Student: The target is methylated-DNA--[protein]-cysteine S-methyltransferase: MTVKFQEAVLNRVKQIPKGKVTTYGEIARVITGTVTAARAVGQAVARNQYPIIIPCHRVVRSSGDLGGYSLGLDKKIGLLSAEGIEIIGGKILNFEQVLFLFQEKNKRRKSSCVLIRSL

The starting antibody Fv, with chains H: and L: each numbered sequentially, is: VH: QVQLVQSGAEVKKPGSSVKVSCKASGYTSLSASDNWVRQAPGQGLEYLGIIYPYHGTANYNEKFKGRVTITADKSTSTAYMELSSLRSEDTAVYYCARMDPDKDNDLYAVHVWGQGTMVTVSS VL: DVVMTQSPLSLPVTLGQPASISCRSSQSAENEYGLTFLYWFQQRPGQSPRRLIYQVSNRDSGVPDRFSGSGSGTDFTLKISRVEAEDVGVYYCMQERSGLWTFGQGTKLEIK

In silico complex, binder last:
Amino acid sequence: MTVKFQEAVLNRVKQIPKGKVTTYGEIARVITGTVTAARAVGQAVARNQYPIIIPCHRVVRSSGDLGGYSLGLDKKIGLLSAEGIEIIGGKILNFEQVLFLFQEKNKRRKSSCVLIRSL
Amino acid sequence: QVQLVQSGAEVKKPGSSVKVSCKASGYTSLSASDNWVRQAPGQGLEYLGIIYPYHGTANYNEKFKGRVTITADKSTSTAYMELSSLRSEDTAVYYCARMDPDKDNDLYAVHVWGQGTMVTVSS
Amino acid sequence: DVVMTQSPLSLPVTLGQPASISCRSSQSAENEYGLTFLYWFQQRPGQSPRRLIYQVSNRDSGVPDRFSGSGSGTDFTLKISRVEAEDVGVYYCMQERSGLWTFGQGTKLEIK
């Protein structure tokens, strides 16, 4: 796992809007073109030294289960709930409605990446 | 675990088109990808392209760009591959294959293949 | 324009003996992030392909530990420590680059 990969992952995490979540697989897809790097994404997220500034609490499993968080699961729930995301039994309600998907980088007419509001 | 069921065998004339379907059943995530691969009789595997059903974005092997169209209908969990301007050389078994994060271990992506669809192109 | 070259293309093996299949990429299979998306597939007679190994050396669930993958850069190897009758089939290496797959030609493993 390279520093370049970890930086790419954390830069994508910064783009996840407040009130939205994405998955480890979606970050892997947009960076590498394949979901098979999701394990490496999880490792990069776990190494995030700025968890509140870089919103790794907004990265969840593709099932809607929360997954891990460097500051603990209760803190992750608290941060997501404060953003208006409903969580019951460790799972996000209405997951598809709060899911954030990155824009494709290889479109025929390249548009700039979707401008993600700052935290 | 996800299972992929493909449409039945087809016999086609040169110059026509074929559209093969691939329906996923069981767990599937929003990050799933569907890949299409073919295998001519007695030959190796040849890649056609990929789609991510939730994004709707497809990418193709340059060899087939212009003749292949890959689409998905996420409401029915079905991917489609259409190959146009068929030639006898397109006679092959066409496979769909899915890469999908595992239901119980999201950091492991399950890799599942459909049963294959024989497409025969003969005059 | 990546080419994957396997050797041998035909591999007759005595039951219980080891087998080794080589796969060479025309370009380094390591991407700019230090990740290598190199896979091995098995296709038994009359069946769909099945992934055995992902990302060079990781066995898929349910794959016997007699299968191992290794390599880096341009050169990769699949080894079967002791061939069993059920191992008959064709083995493919595959590189995934920007979400697109490139297969080797395949290696047909047969029991003598």

Tutor: All structures and binding effects here come from computation, not measurement.

Student: The first step swaps F to L at position L:37, where the ring rests on target T32, T34 and A37. Is this a stronger or weaker binder than the start, our reference?

Tutor: Weaker, by prediction. No reliable pose emerges, but leucine probably cannot cover that patch as a flat ring does.

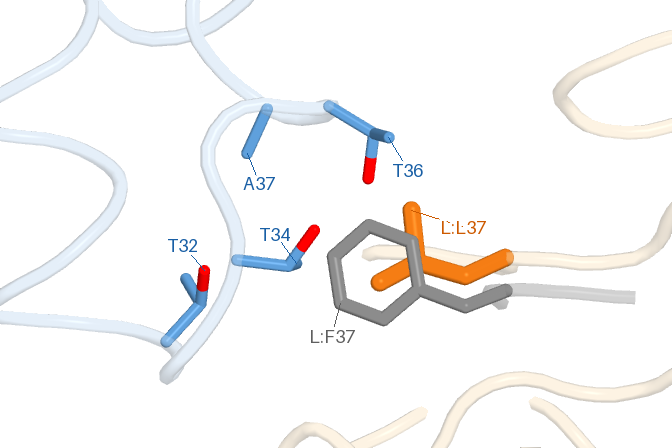
F to L at position L:37 beside target T32, T34, T36 and A37, with the old side chain gray, the new one orange and target residues blue. Only one of the repeated predictions is pictured each time, with dashes for its possible hydrogen bonds; the text counts only contacts that most of the models share.

Student: With F to Q at position L:37, facing the same patch, is binding tighter or looser than the reference?

Tutor: Predicted to be looser, with the pose uncertain. A flexible, polar amide is probably a poor substitute against the methyl groups of threonine and alanine.

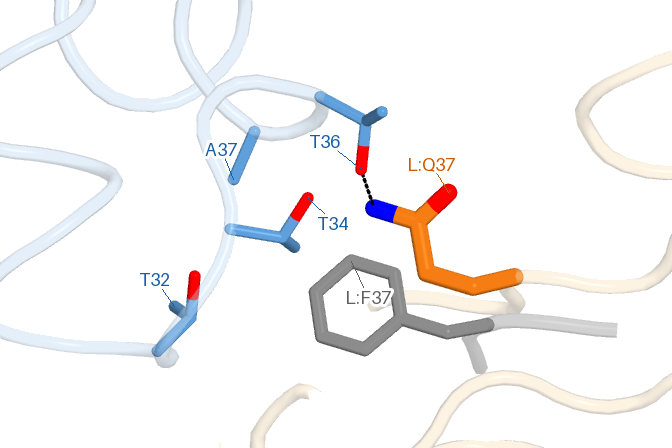
F to Q at position L:37, with target T32, T34, T36 and A37.

Student: L:Y33 lies against target K4, F5, A8 and I31, and its backbone hydrogen-bonds to T2. What is expected of Y to I at position L:33?

Tutor: Likely impaired binding. The new contacts are unclear, though a short, branched side chain may fail to span that largely nonpolar surface.

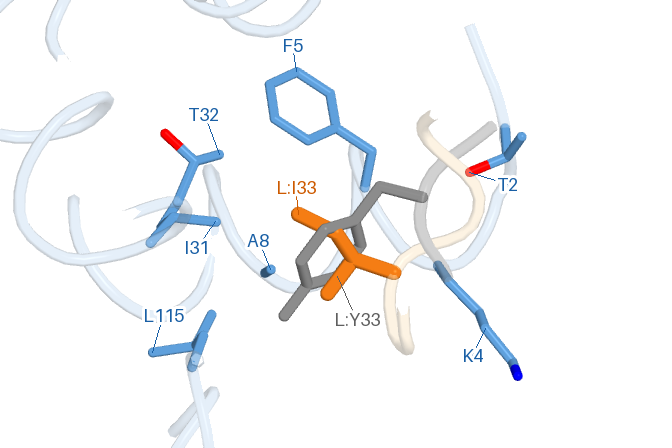
Y to I at position L:33, with target T2, K4, F5, A8 and I31.

Student: Would you keep or drop F to I at position L:37, replacing the ring on target T32, T34 and A37?

Tutor: Drop it; predicted binding suffers, and no dependable pose forms. Together with leucine, this suggests that hydrophobicity alone is insufficient here.

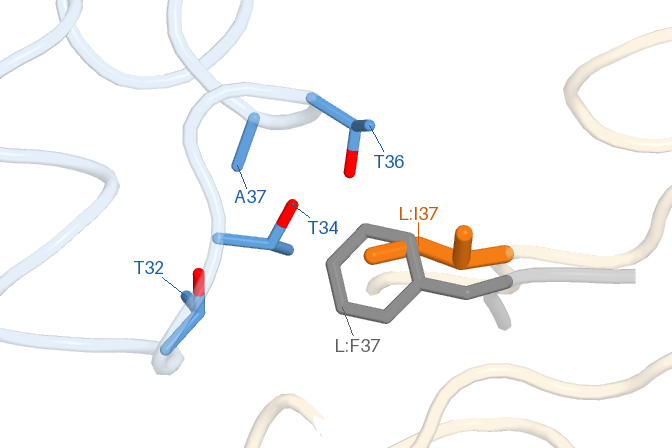
F to I at position L:37, with target T32, T34, T36 and A37.

Student: H:H111 has no lasting target contact. Is H to A at position H:111 harmful or helpful?

Tutor: Neither; it is modelled as roughly neutral, plausibly because alanine also stays clear of the target. Elsewhere, H:L107 picks up target A38 and H:P101 leaves target S62. The reference stands.

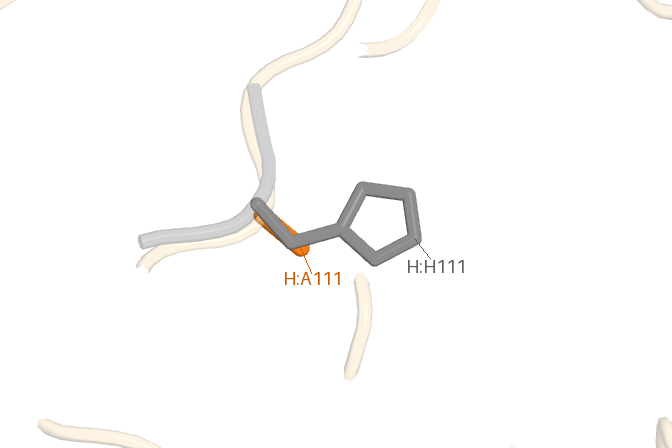
H to A at position H:111, with no target residue near enough to draw.

Student: H:M99 sits against target V35 and T36. Does M to T at position H:99 bind less well than the reference?

Tutor: No, it is predicted to bind better, and it becomes the reference. Threonine retains only the V35 contact. H:Y54 gains a hydrogen bond to target E96, while L:Q55 loses one to the target T36 backbone. A compact side chain may let the loops settle more comfortably.

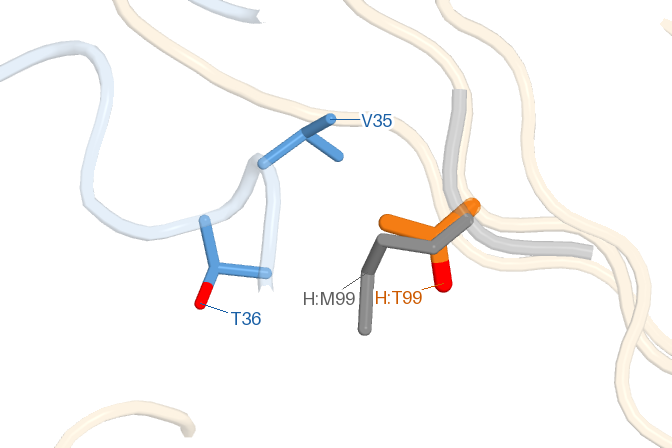
M to T at position H:99, with target V35 and T36.

Student: H:A109 only grazes target V35 and T36. Does A to Q at position H:109 make a stronger or weaker binder?

Tutor: Neither; it is predicted on par with the reference, so alanine stays. Glutamine presses on both residues and hydrogen-bonds to the V35 backbone, and H:Y108 bonds to target R39. Losing the H:Y54 bond to target E96 and an H:S29 contact with target S62 may offset those gains.

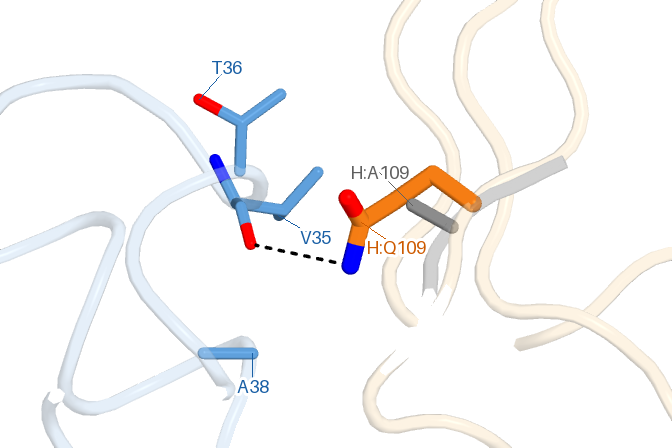
A to Q at position H:109, with target V35, T36 and A38.

Student: L:L35 leans on target F5. Is binding tighter or looser with L to V at position L:35?

Tutor: Far looser, in the prediction, and without a trustworthy pose. Valine is a carbon shorter and may not reach the aromatic ring.

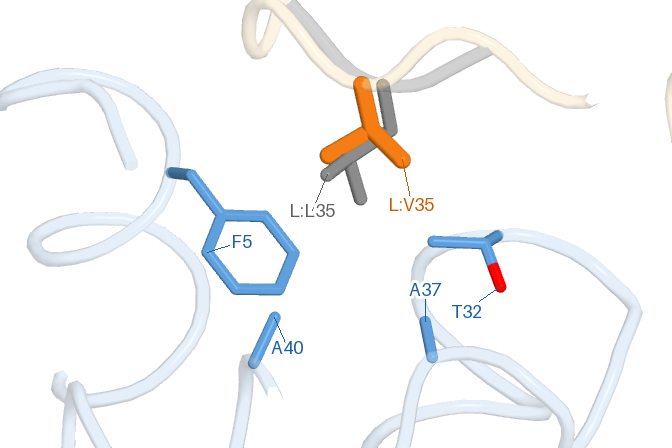
L to V at position L:35, with target F5, T32, A37 and A40.

Student: H:L107 lies along target R39. What should we expect from L to S at position H:107?

Tutor: Binding likely comparable to the reference, which stays. Serine just brushes R39, L:Q55 regains its bond to the target T36 backbone, and H:P101 loses target S62. The leucine's bulk seems dispensable.

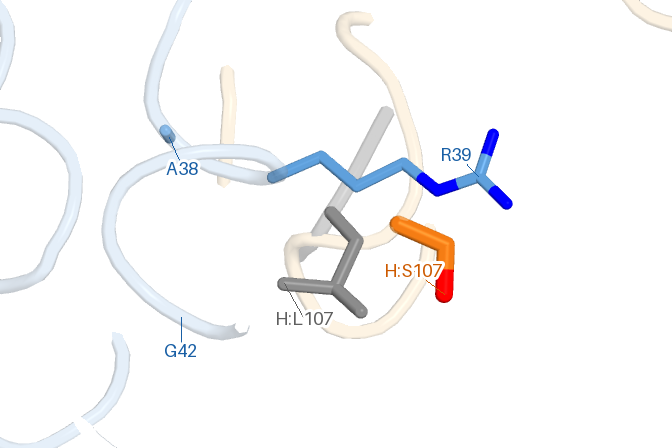
L to S at position H:107, with target A38, R39 and G42.

Student: In the reference, H:P101 touches target S62. Would you keep or drop P to Y at position H:101?

Tutor: Drop it; predicted binding suffers badly. With no clear pose, I can only infer that tyrosine crowds the interface or that the loop needs proline's rigidity.

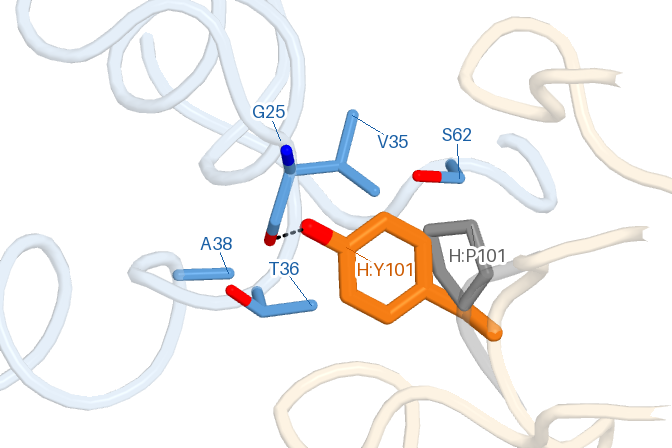
P to Y at position H:101, with target G25, V35, T36, A38 and S62.

Student: Is L to E at position H:107, where leucine meets target R39, harmful or helpful?

Tutor: Neither; the computed effect is roughly neutral, and leucine stays. Glutamate keeps the contact and adds a salt bridge to R39. H:D106 and L:Q55 gain hydrogen bonds to target S62 and T36 respectively, while H:S29 loses S62. The charge pair may only repay the cost of shedding water.

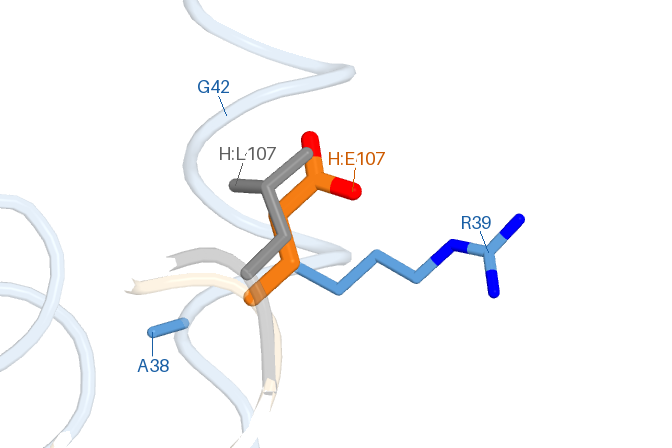
L to E at position H:107, with target A38, R39 and G42.

Student: F to P at position L:37 replaces the phenyl ring over target T32, T34 and A37. Does it bind less well?

Tutor: Yes, far less well by prediction, with no settled pose. Proline removes the aromatic surface and may also distort the loop backbone.

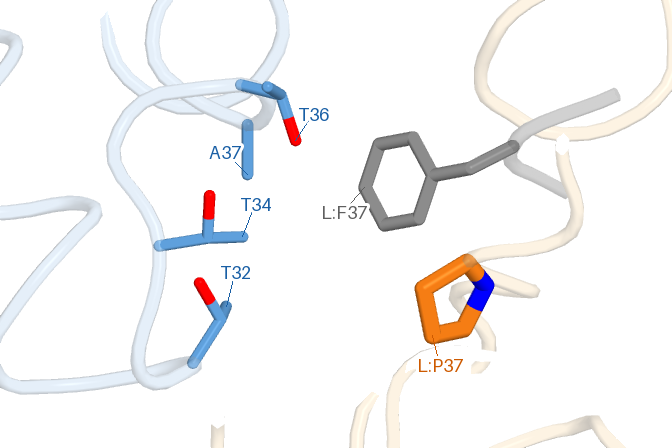
F to P at position L:37, with target T32, T34, T36 and A37.

Student: H:H55 hydrogen-bonds to target E26 and R29 and nestles against R29 and L101. Is H to D at position H:55 stronger or weaker?

Tutor: Predicted to be far stronger, making it the new reference. Aspartate forms a salt bridge with target R29 and a hydrogen bond to the E104 backbone. H:L30 shifts from target E96 to L101, H:S31 bonds to target E26 instead of T23, H:Y52 settles onto target G33, and H:S29 leaves target S62. A small carboxylate probably suits the nearby positive charge and backbone amides, though the rearrangement may contribute too.

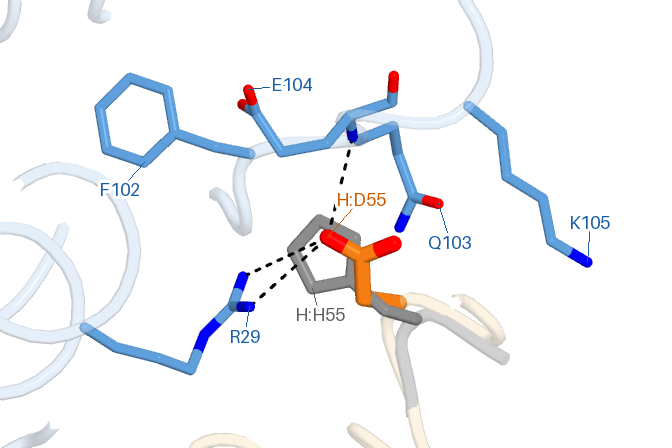
H to D at position H:55, the old binder overlaid on the new pose, with target R29 and F102 through K105.

Student: L:S98 skims target T32 and G33. Is binding tighter or looser with S to A at position L:98?

Tutor: Neither; predicted affinity about matches the reference, so serine stays. Alanine makes the same glancing contacts, suggesting that the hydroxyl adds little.

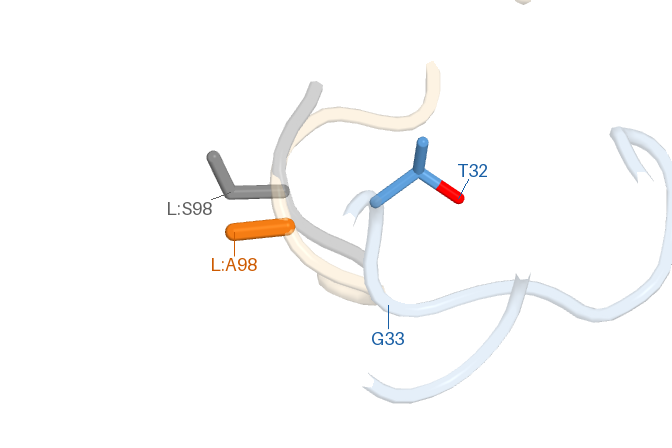
S to A at position L:98, with target T32 and G33.

Student: L:L35 still contacts target F5. What is expected of L to V at position L:35 now that H:D55 is present?

Tutor: Likely severely impaired binding, again with no reliable pose. The gain on the heavy chain apparently cannot make up for the shorter side chain.

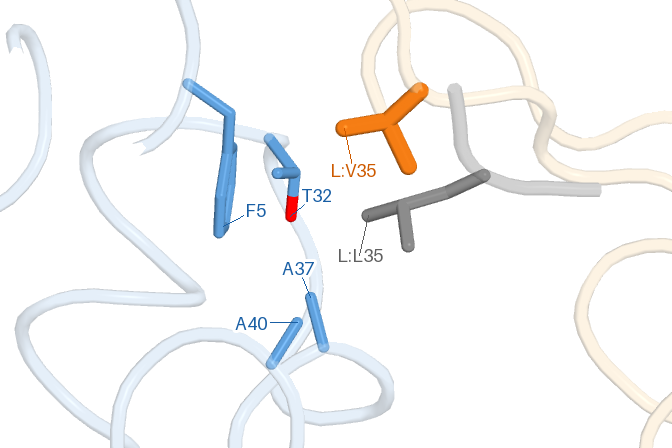
L to V at position L:35, with target F5, T32, A37 and A40.

Student: H:D100 hardly reaches target V35. Would you keep or drop D to Q at position H:100?

Tutor: Keep it; predicted binding improves, and this becomes the reference. Glutamine touches V35 just as lightly, so the contacts don't explain the gain.

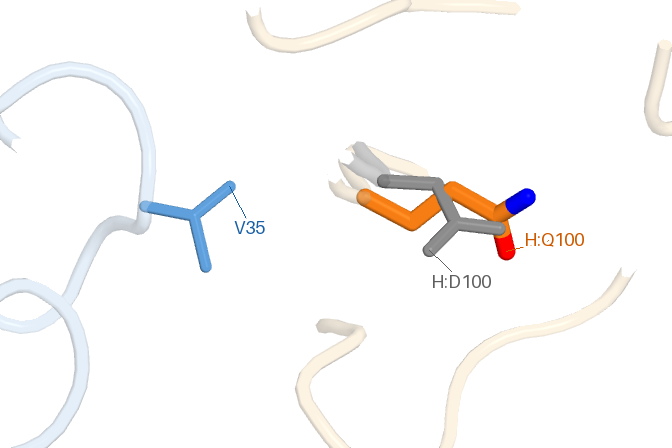
D to Q at position H:100, with target V35.

Student: With H:Q100 in place and L:L35 against target F5, is L to V at position L:35 harmful or helpful?

Tutor: Harmful, as modelled, so leucine stays. Valine holds no consistent target contact, which supports the idea that reach matters here.

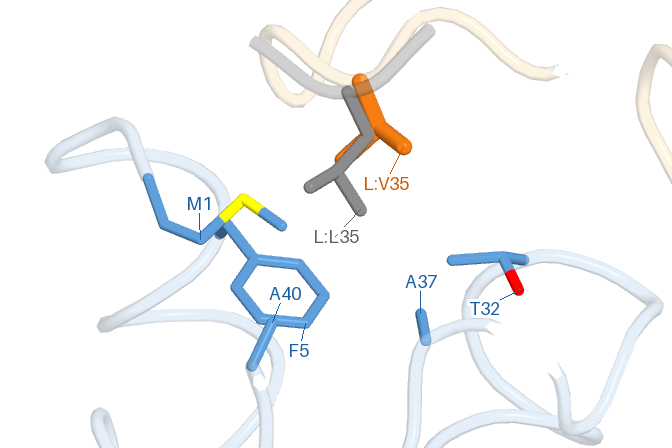
L to V at position L:35, with target M1, F5, T32, A37 and A40.

Student: Which design ranks best overall?

Tutor: The one combining M to T at position H:99, H to D at position H:55 and D to Q at position H:100. It has a confidently modelled interface and is predicted to bind far better than the start: VH: QVQLVQSGAEVKKPGSSVKVSCKASGYTSLSASDNWVRQAPGQGLEYLGIIYPYDGTANYNEKFKGRVTITADKSTSTAYMELSSLRSEDTAVYYCARTQPDKDNDLYAVHVWGQGTMVTVSS VL: DVVMTQSPLSLPVTLGQPASISCRSSQSAENEYGLTFLYWFQQRPGQSPRRLIYQVSNRDSGVPDRFSGSGSGTDFTLKISRVEAEDVGVYYCMQERSGLWTFGQGTKLEIK

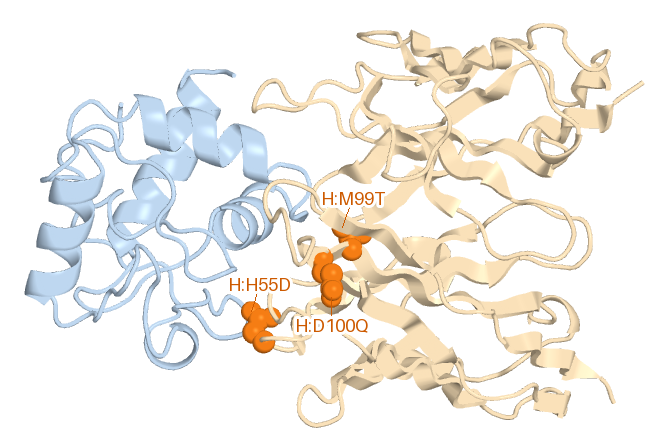
The whole final complex, target pale blue and binder pale orange, with side chains that differ from the start as orange spheres.

Student: So what does this target want from a binder?

Tutor: On the light chain, the predictions favor large side chains with nonpolar surface: aromatic L:F37 over target T32, T34 and A37, aromatic L:Y33 across target K4, F5, A8 and I31, and L:L35 reaching target F5.

On the heavy chain, they favor compact threonine at H:99, neutral glutamine at H:100 and, above all, aspartate at H:55. In the final model, that aspartate bonds to the backbone of target E104 and K105 and no longer pairs with R29, so the salt bridge may not be its main contribution. H:D106 and L:E32 form salt bridges with target R61 and K4 respectively, though no swap tests them.

Extra polar contacts from H:107 or H:109 bring no clear predicted gain. The predictions argue against replacing the aromatic rings at L:33 and L:37, shortening L:L35, or putting a bulky tyrosine in place of H:P101.